# Fitting a minibinder to nuclear transport factor 2

This site poses a problem of mixed chemistry: nonpolar side chains lie among glutamines, asparagines and exposed backbone groups. Covering the oily surface releases water, but any polar group buried along with it needs a new hydrogen-bonding partner.

The target is gastropod nuclear transport factor 2: MNPNFDTIGKQFVEQYYSVFDQKEIRGQVAIMYHPTDALLTFEGQQFQGVDAIAEKMKTIPLDNMMRQITTIDCQPTMDGGVLVNVIGQLKNSAENDKPLGFSQTFVLKPANNSFFIFHDIFRLVIHNM

The starting design is a 63-residue minibinder with three helices: QKLSEEEQIELARKIVRRMKEDMEKSGGEDPAVFYAPAKFIKEWNGKIDLDIFLRIYKEVWSQ

Predicted structure:
């Protein structure tokens, strides 16, 4: 197991959202995903590989949302990767609406002497459902 | 000014080659650091269409 899992996971989250939260370049986060094997599950819909993931990123309706991260939890995986769990809130910057909770889980795995996203699960947390 | 498609392809190859070299070097020398493809995004943002960059990226990294 990688002893540096916490540093790797937290540096990854900072870089991921620094790109994702800029609408103009959001699709470019696709280079962080493994080109063929990565799987994104976004609100229950699945997208595999960088082409499908980049196309999904163009349609995500989070353009006016500000992100507040509550916690980042990381675990080393048995195969030398990093499991990353993020909990936080998204708030529409153009409106004074109630923030929406979110959860996002990544699995990073070593490939080609680097780490790539192999799994990504995103959910808005909706209560009273 | 927008680069031609061939200019974009050539620039993408240079960037992806440097990404691969930097990741291979950093991953071997400092395993505590997540190597940051995000810094390379700034080099090509607005210069290369995403579909062109992803095509070159897949050609270099999927092999």
């Amino acid at each position: 197991m990688n002893p540096n899992f916490d540093t790797i996971g937290k540096q990854f989250v900072e870089q991921y959202y620094s790109v994702f939260d800029q609408k103009e370049i959001r699709g470019q986060v696709a280079i962080m995903y493994h080109p063929t094997d990565a799987l994104l599950t976004f609100e229950g819909q699945q997208f595999q590989g960088v082409d499908a993931i980049a196309e999904k990123m163009k349609t995500i309706p989070l353009d006016n949302m500000m992100r507040q991260i509550t916690t980042i939890d990381c675990q080393p995986t048995m195969d030398g990767g990093v499991l990353v769990n993020v909990i936080g809130q998204l708030k529409n910057s153009a409106e004074n609406d109630k923030p929406l909770g979110f959860s996002q889980t990544f699995v990073l795995k070593p490939a080609n002497n680097s780490f790539f996203i192999f799994h990504d699960i995103f959910r808005l947390v909706i209560h009273n459902m | 000014q927008k680069l031609s498609e061939e200019e974009q392809i050539e620039l993408a190859r240079k960037i992806v080659r440097r990404m691969k070299e930097d990741m291979e070097k950093s991953g071997g020398e400092d395993p505590a650091v997540f190597y940051a493809p995000a810094k390379f995004i700034k080099e090509w943002n607005g210069k290369i269409d995403l579909d062109i960059f992803l095509r070159i990226y897949k050609e270099v990294w999927s092999q």

All structures and binding effects here are computed, and none has been tested experimentally. Each mutant carries substitutions in the binder and is compared with the reference, the best design so far.

## P31A, Y35K and Y57F

What follows from P31A and Y35K in helix 2, with Y57F in helix 3?

Prediction: The mutant ranks better and becomes the reference. Binder Phe57 gives up tyrosine's hydrogen bond to the backbone of target Ile31, keeps its packing there and adds target Pro35 and Phe116. Binder Ala31 only grazes the surface, and Lys35 has no lasting contact. Broader nonpolar packing may explain the gain, although no substitution is isolated.

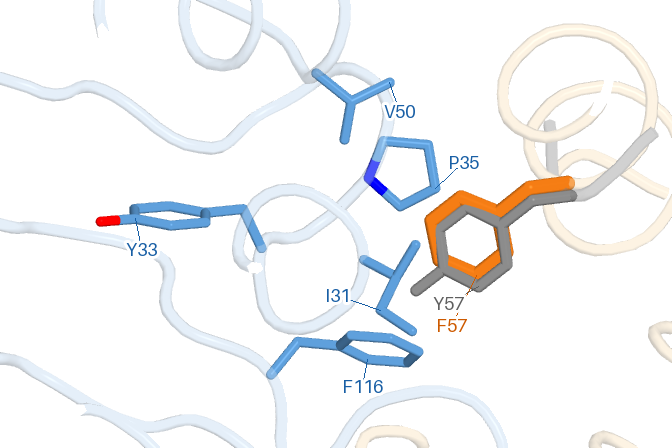
Y57F is shown with the old side chain gray, the new one orange, and target residues including Ile31, Pro35 and Phe116 blue. Only one of the repeated predictions is pictured each time, with dashes for its possible hydrogen bonds; the description keeps to bonds found in a majority of the models.

## E24G, A32I and L54E

How does the binder fare with E24G, A32I and L54E, one in each helix?

Prediction: It ranks far worse, with no reliable bound model. In the reference, binder Glu24 meets target Asn113, Ala32 skims the surface, and Leu54 covers target Ala30 and Val50. Charge on that nonpolar patch, a helix-loosening glycine or crowding by isoleucine could each contribute.

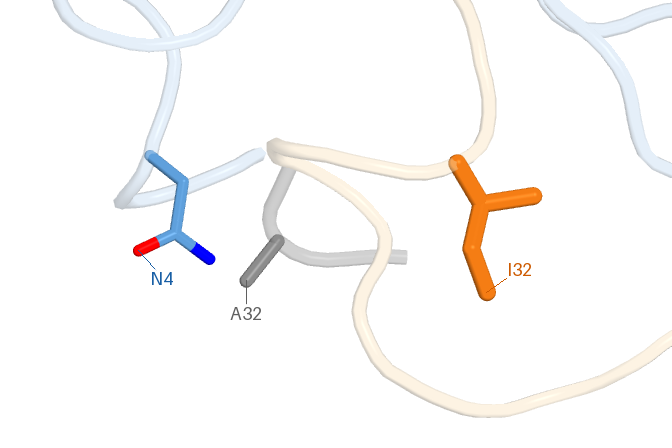
A32I is overlaid on the reference pose near target Asn4.

## A32S and L50Y

What happens when A32S in helix 2 accompanies L50Y in helix 3?

Prediction: Binding is predicted to weaken greatly, and the binder cannot be placed with confidence. Binder Ala32 makes only glancing contact in the reference, whereas Leu50 lies against target Gly27 and Gln28. Tyrosine may fit poorly there, but the serine could also be responsible.

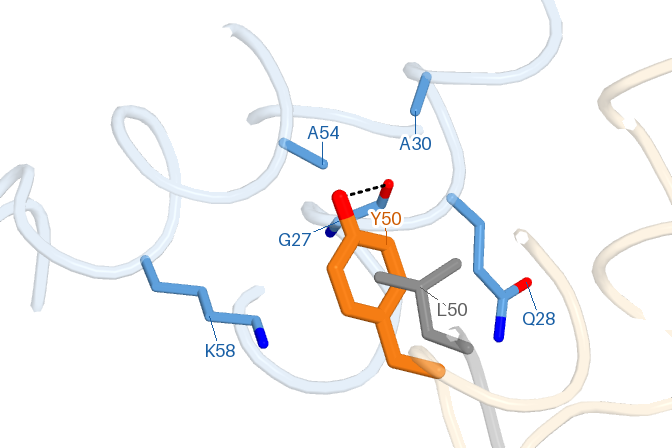
L50Y appears with target Gly27, Gln28, Ala30, Ala54 and Lys58.

## F57D

What does F57D alone do in helix 3?

Prediction: The mutant ranks far worse and yields no dependable complex. The reference's ring covers target Ile31, Pro35 and Phe116. Aspartate probably cannot span this nonpolar patch, and its charge would be costly to remove from water.

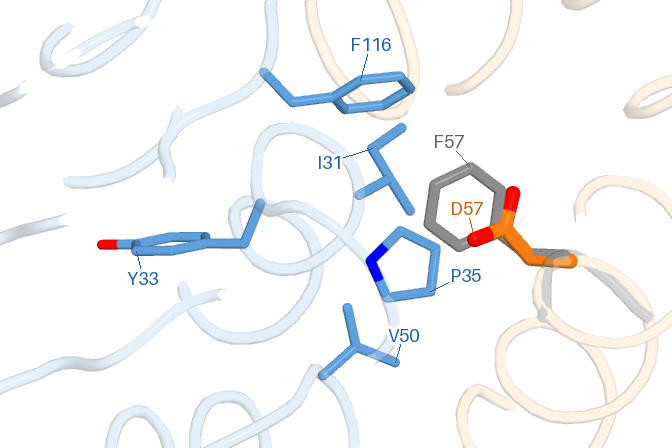
F57D is overlaid on the reference pose beside target Ile31, Pro35 and Phe116.

## A38V

How does A38V in helix 2 affect binding?

Prediction: It is predicted to strengthen binding and is carried forward. Alanine hardly reaches target Gln15 and Val19, while valine packs against both, suggesting that its extra methyl groups fill spare room. Nearby binder residues gain packing on target Gln11, Gln15 and Phe115, although binder Phe57 loses target Phe116.

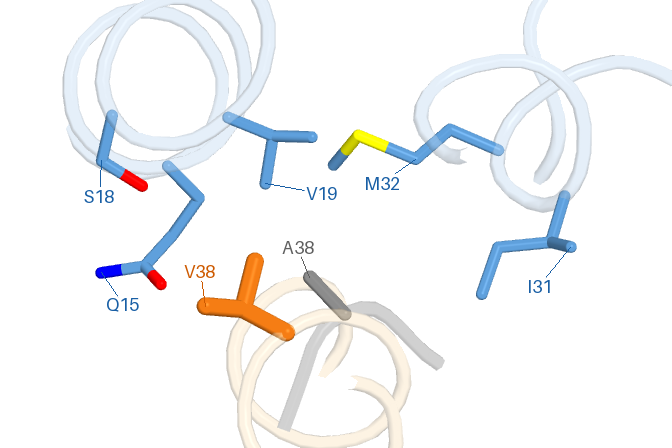
A38V is shown with target Gln15, Ser18 and Val19.

## L50A, F53I and F57R

Where does a mutant with L50A, F53I and F57R in helix 3 rank?

Prediction: It ranks worse. Binder Ala50 and Ile53 retain only faint contact with target Gln28 and Ile31, respectively. Binder Arg57 preserves the ring's contacts and hydrogen-bonds to the backbone of target Ile31 and Tyr33, which apparently fails to offset thinner packing elsewhere.

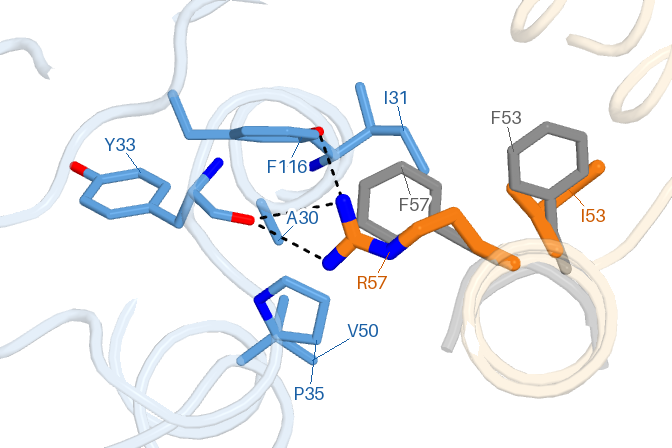
F57R and F53I appear with target Ile31, Tyr33 and Pro35.

## E24H and D30L

What comes of E24H in helix 1 and D30L in the following loop?

Prediction: The pair is predicted to weaken binding. Binder His24 exchanges packing for a hydrogen bond to target Asn113, and Leu30 rests on target Ile8, which aspartate only brushes. Losses elsewhere, at target Asn4, Ser114 and Phe116, may outweigh these local gains.

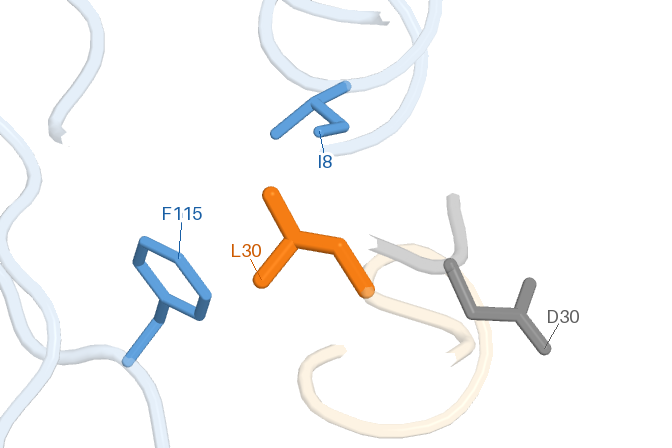
D30L is drawn beside target Ile8 and Phe115.

## M23F and W61F

How do M23F in helix 1 and W61F in helix 3 fare together?

Prediction: They rank better, and both are kept. Binder Phe23 holds target Ser114 but loses Phe116. Binder Phe61 keeps target Asn112 and Phe116 while trading Ser114 for Pro35, and binder Phe57 regains target Phe116. The smaller ring at 61 may help helix 3 settle, though neither substitution is tested alone.

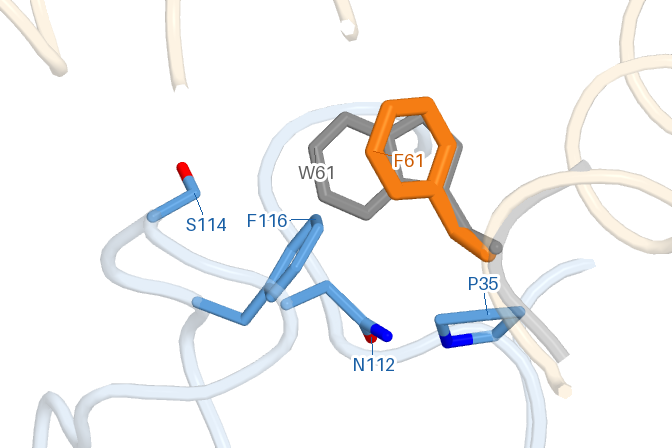
W61F is shown among target Pro35, Asn112, Ser114 and Phe116.

## P37M and N45A

What is the effect of P37M in helix 2 with N45A in the next loop?

Prediction: Modeled binding strengthens, making this mutant the reference. Binder Pro37 contacts target Ile31 and Met32, whereas methionine spans target Met32 and Phe116. Binder Ala45 lightly touches target Ile25 and Gln28, where asparagine has no stable contact. Methionine's reach and the removal of a helical proline are plausible contributors.

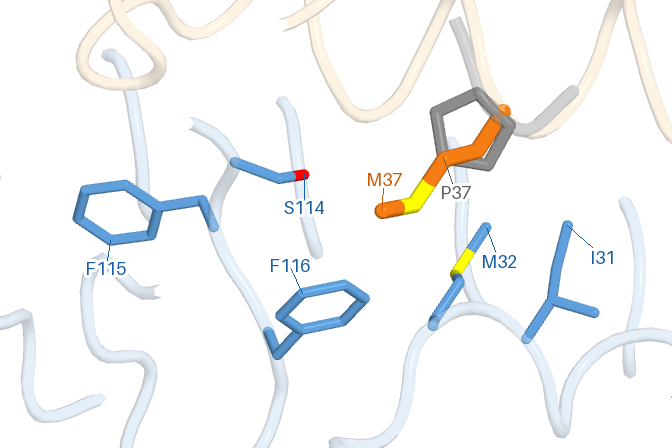
P37M appears with target Ile31, Met32 and Phe116.

## A45P

How does that loop respond to A45P?

Prediction: The mutant ranks far worse. Proline loses alanine's faint contact with target Ile25 and Gln28, and binder Lys58 stops packing on target Asp51. These changes hardly explain so large a drop; proline may strain the loop's backbone.

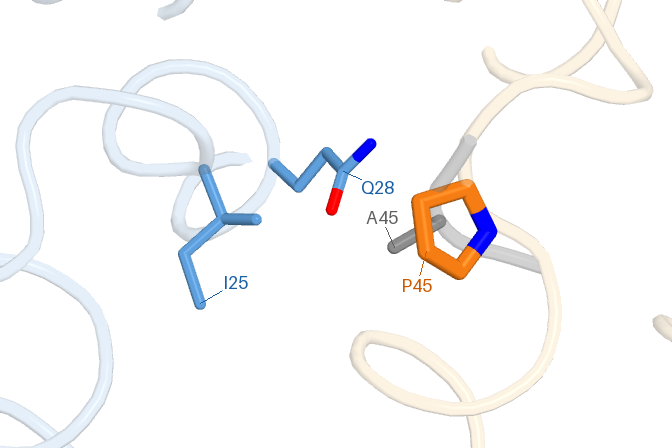
A45P is drawn near target Ile25 and Gln28.

## L50R

What does L50R bring to helix 3?

Prediction: Much weaker binding is expected. Leucine packs on target Gly27 and Gln28. Arginine keeps the former and reaches target Ala54 and Lys58, adding a hydrogen bond to the Ala54 backbone and a salt bridge with target Glu55. Repulsion from target Lys58 and the lost Gln28 packing may cost more than these bonds return.

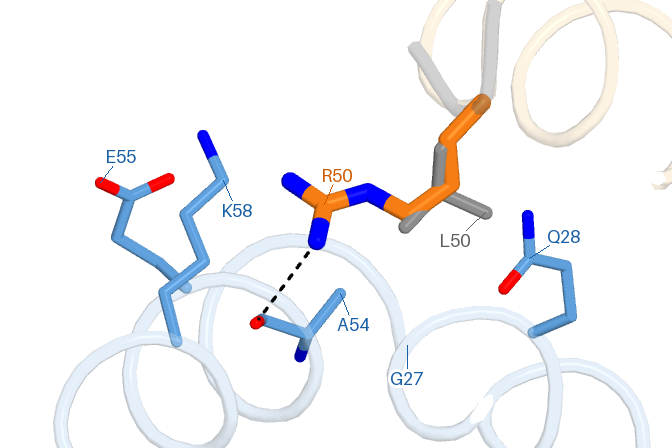
L50R is shown with target Gly27, Gln28, Ala54, Glu55 and Lys58.

## I41L and L54A

What happens with I41L in helix 2 and L54A in helix 3?

Prediction: The pair ranks far worse, leaving the binding mode uncertain. In the reference, binder Ile41 fits against target Val19, Gln28 and Ile31, and binder Leu54 against target Ala30 and Val50. Altered branching at 41, lost bulk at 54, or both may undermine the fit.

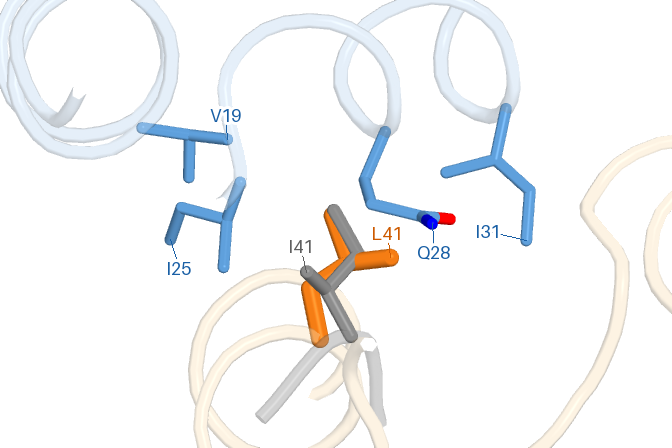
I41L appears beside target Val19, Ile25, Gln28 and Ile31.

## D30S and W44A

How do D30S in the first loop and W44A in helix 2 compare with the reference?

Prediction: The mutant ranks better and replaces it. Unlike aspartate, binder Ser30 packs on target Ile8 and hydrogen-bonds to target Gln11, which also bonds to the backbone of binder Ala31. Binder Ala44 surrenders most of tryptophan's contact with target Gln28. The new bonds may help, and the large ring appears dispensable.

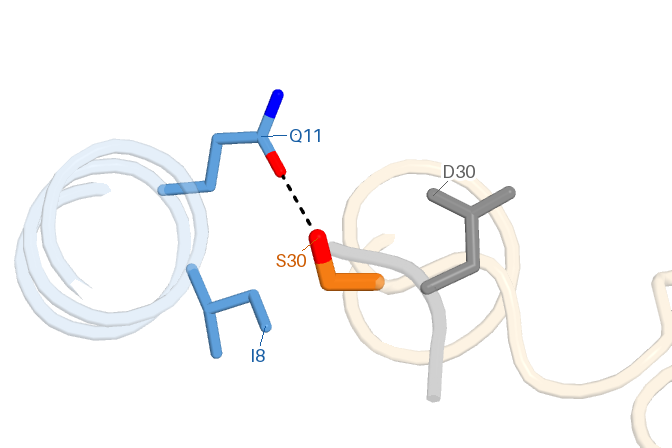
D30S is shown with target Ile8 and Gln11.

## E29F and S62T

What results from E29F in the first loop and S62T at the end of helix 3?

Prediction: Binding is predicted to weaken. Glutamate at 29 only grazes target Gln11, while phenylalanine reaches target Pro110 and Phe115. Binder Thr62 sits more firmly than serine on target Pro35. However, binder Ser30 and Ala31 lose their hydrogen bonds to target Gln11, perhaps canceling the benefit.

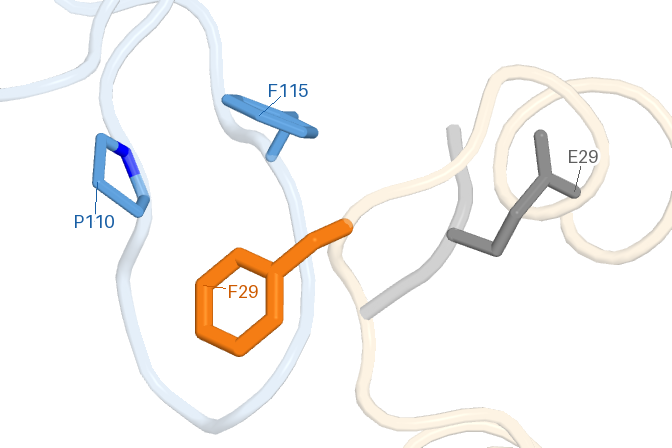
E29F appears by target Pro110 and Phe115, with the old binder overlaid on the new pose.

## F23V, S30N and F57Y

Where do F23V in helix 1, S30N in the first loop and F57Y in helix 3 leave the design?

Prediction: It ranks far worse. Binder Val23 loses target Asn113, and Asn30 lacks serine's bond to target Gln11. Binder Tyr57 bonds to the backbone of target Ile31 but leaves target Pro35, Val50 and Phe116. Each position loses something, so the cause may be shared.

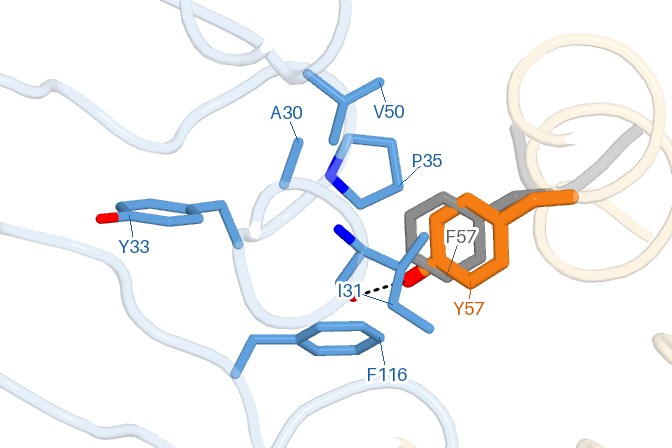
F57Y is drawn with target Ile31, Pro35, Val50 and Phe116.

## V16L, E29F and F53L

What happens when E29F joins V16L in helix 1 and F53L in helix 3?

Prediction: This combination ranks worse. Binder Phe29 packs on target Ile8, Pro110 and Phe115, while the hydrogen bonds to target Gln11 again disappear. Binder Leu53 keeps target Ile31 and adds Gln28, and position 16 stays off the interface. The loop's new packing may not repay its lost bonds.

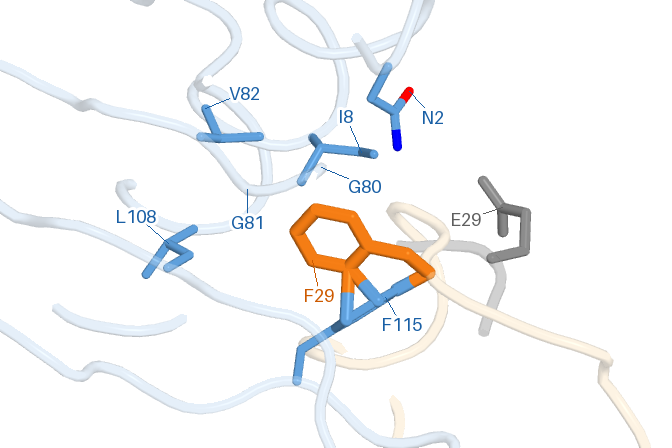
E29F is shown near target Ile8, Leu108 and Phe115, with the old binder overlaid on the new pose.

## V16L, E29F and A36I

What happens when V16L and E29F come with A36I in helix 2?

Prediction: The mutant ranks better, and all three substitutions are retained. Binder Phe29 lies along target Pro110, Ala111, Asn113, Ser114 and Phe115, with a backbone-to-backbone hydrogen bond to Asn113. The bonds to target Gln11 are lost, but binder Ala31 packs on target Thr7, Ile8 and Gln11.

Positions 16 and 36 make no lasting target contact before or after. Relative to the preceding mutant, adding binder Ile36, keeping Phe53, or both may help seat the loop.

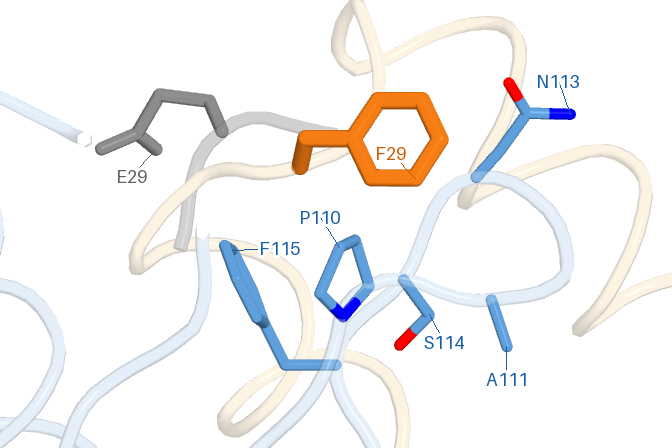
E29F appears with target Pro110, Ala111, Asn113, Ser114 and Phe115, with the old binder overlaid on the new pose.

## M19I and I48T

How do M19I in helix 1 and I48T in the second loop affect binding?

Prediction: They are predicted to weaken it sharply. Binder Ile19 scarcely reaches target Ile31, against which methionine packs, while position 48 remains marginal at target Gln28. Binder Phe29 also loses target Ala111 and Asn113, backbone bond included, suggesting a disturbance that spreads through the binder.

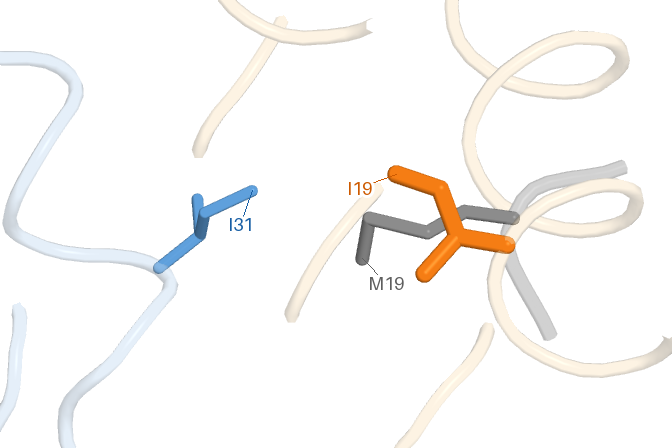
M19I is drawn beside target Ile31.

## F29Q, V33S and F57K

What follows from F29Q in the first loop, V33S in helix 2 and F57K in helix 3?

Prediction: The mutant ranks worse. Binder Gln29 keeps the backbone bond but loses target Ala111 and Ser114. Binder Ser33 packs on target Ser114 as valine does, adding a hydrogen bond. Binder Lys57 bonds to the backbone of target Ile31 and Tyr33 but leaves Pro35 and Val50. The added polar bonds seem a poor exchange for aromatic packing.

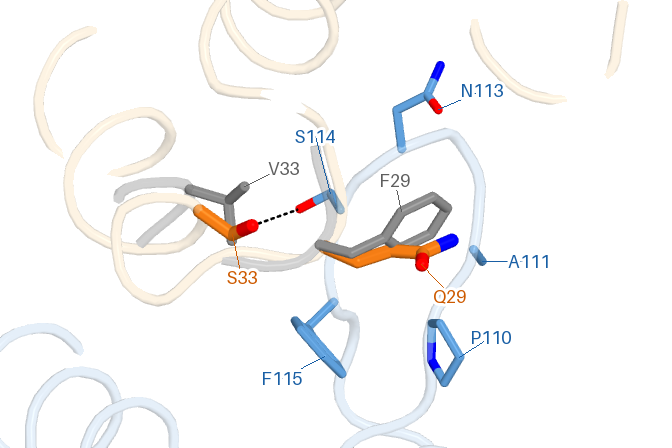
F29Q and V33S are shown with target Pro110, Asn113, Ser114 and Phe115.

## The resulting design

The mutant that adds V16L, E29F and A36I is the best overall, ranking far better than the start, with a confidently modeled interface. It inherits M23F, D30S, P31A, Y35K, P37M, A38V, W44A, N45A, Y57F and W61F.

Its sequence is: QKLSEEEQIELARKILRRMKEDFEKSGGFSAAVFKIMVKFIKEAAGKIDLDIFLRIFKEVFSQ

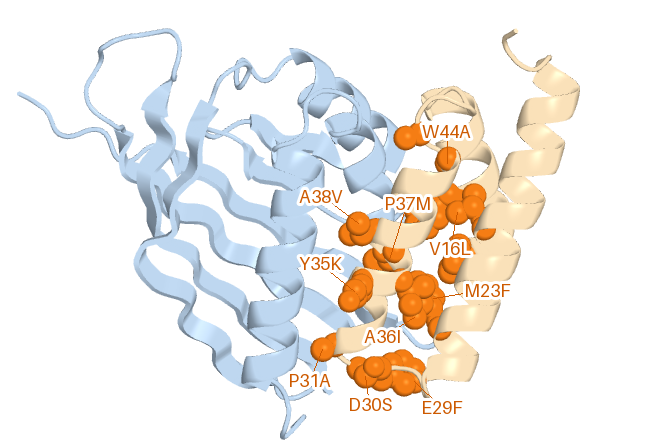
The final complex shows the target in pale blue, the binder in pale orange, and side chains that differ from the start as orange spheres.

## What this target wants from a binder

The predictions favor closely fitted nonpolar side chains. On binder helix 2, aromatic Phe34 covers target Ile8, Phe12 and Phe115, flexible Met37 reaches target Met32 and Phe116, and branched Val38 and Ile41 meet target Val19. Of the retained substitutions, only A38V shows its benefit in isolation.

On helix 3, the models favor leucine at 50 against target Gly27 and Gln28, and at 54 against target Ala30 and Val50. Phenylalanines at 53, 57 and 61, with binder Met19, cover the surface around target Ile31, Pro35 and Phe116, while binder Lys58 pairs with target Asp51. Phenylalanine at 29 can follow the target from Pro110 to Phe115, but is favored only with suitable residues elsewhere in the binder.

The predictions argue against aspartate at 57, arginine at 50 and proline at 45, each very costly alone. Combined substitutions also caution against other polar residues at 57 and shorter side chains at 19, 50 or 54. At this site, a new hydrogen bond or salt bridge is seldom predicted to repay the loss of well-fitted nonpolar packing.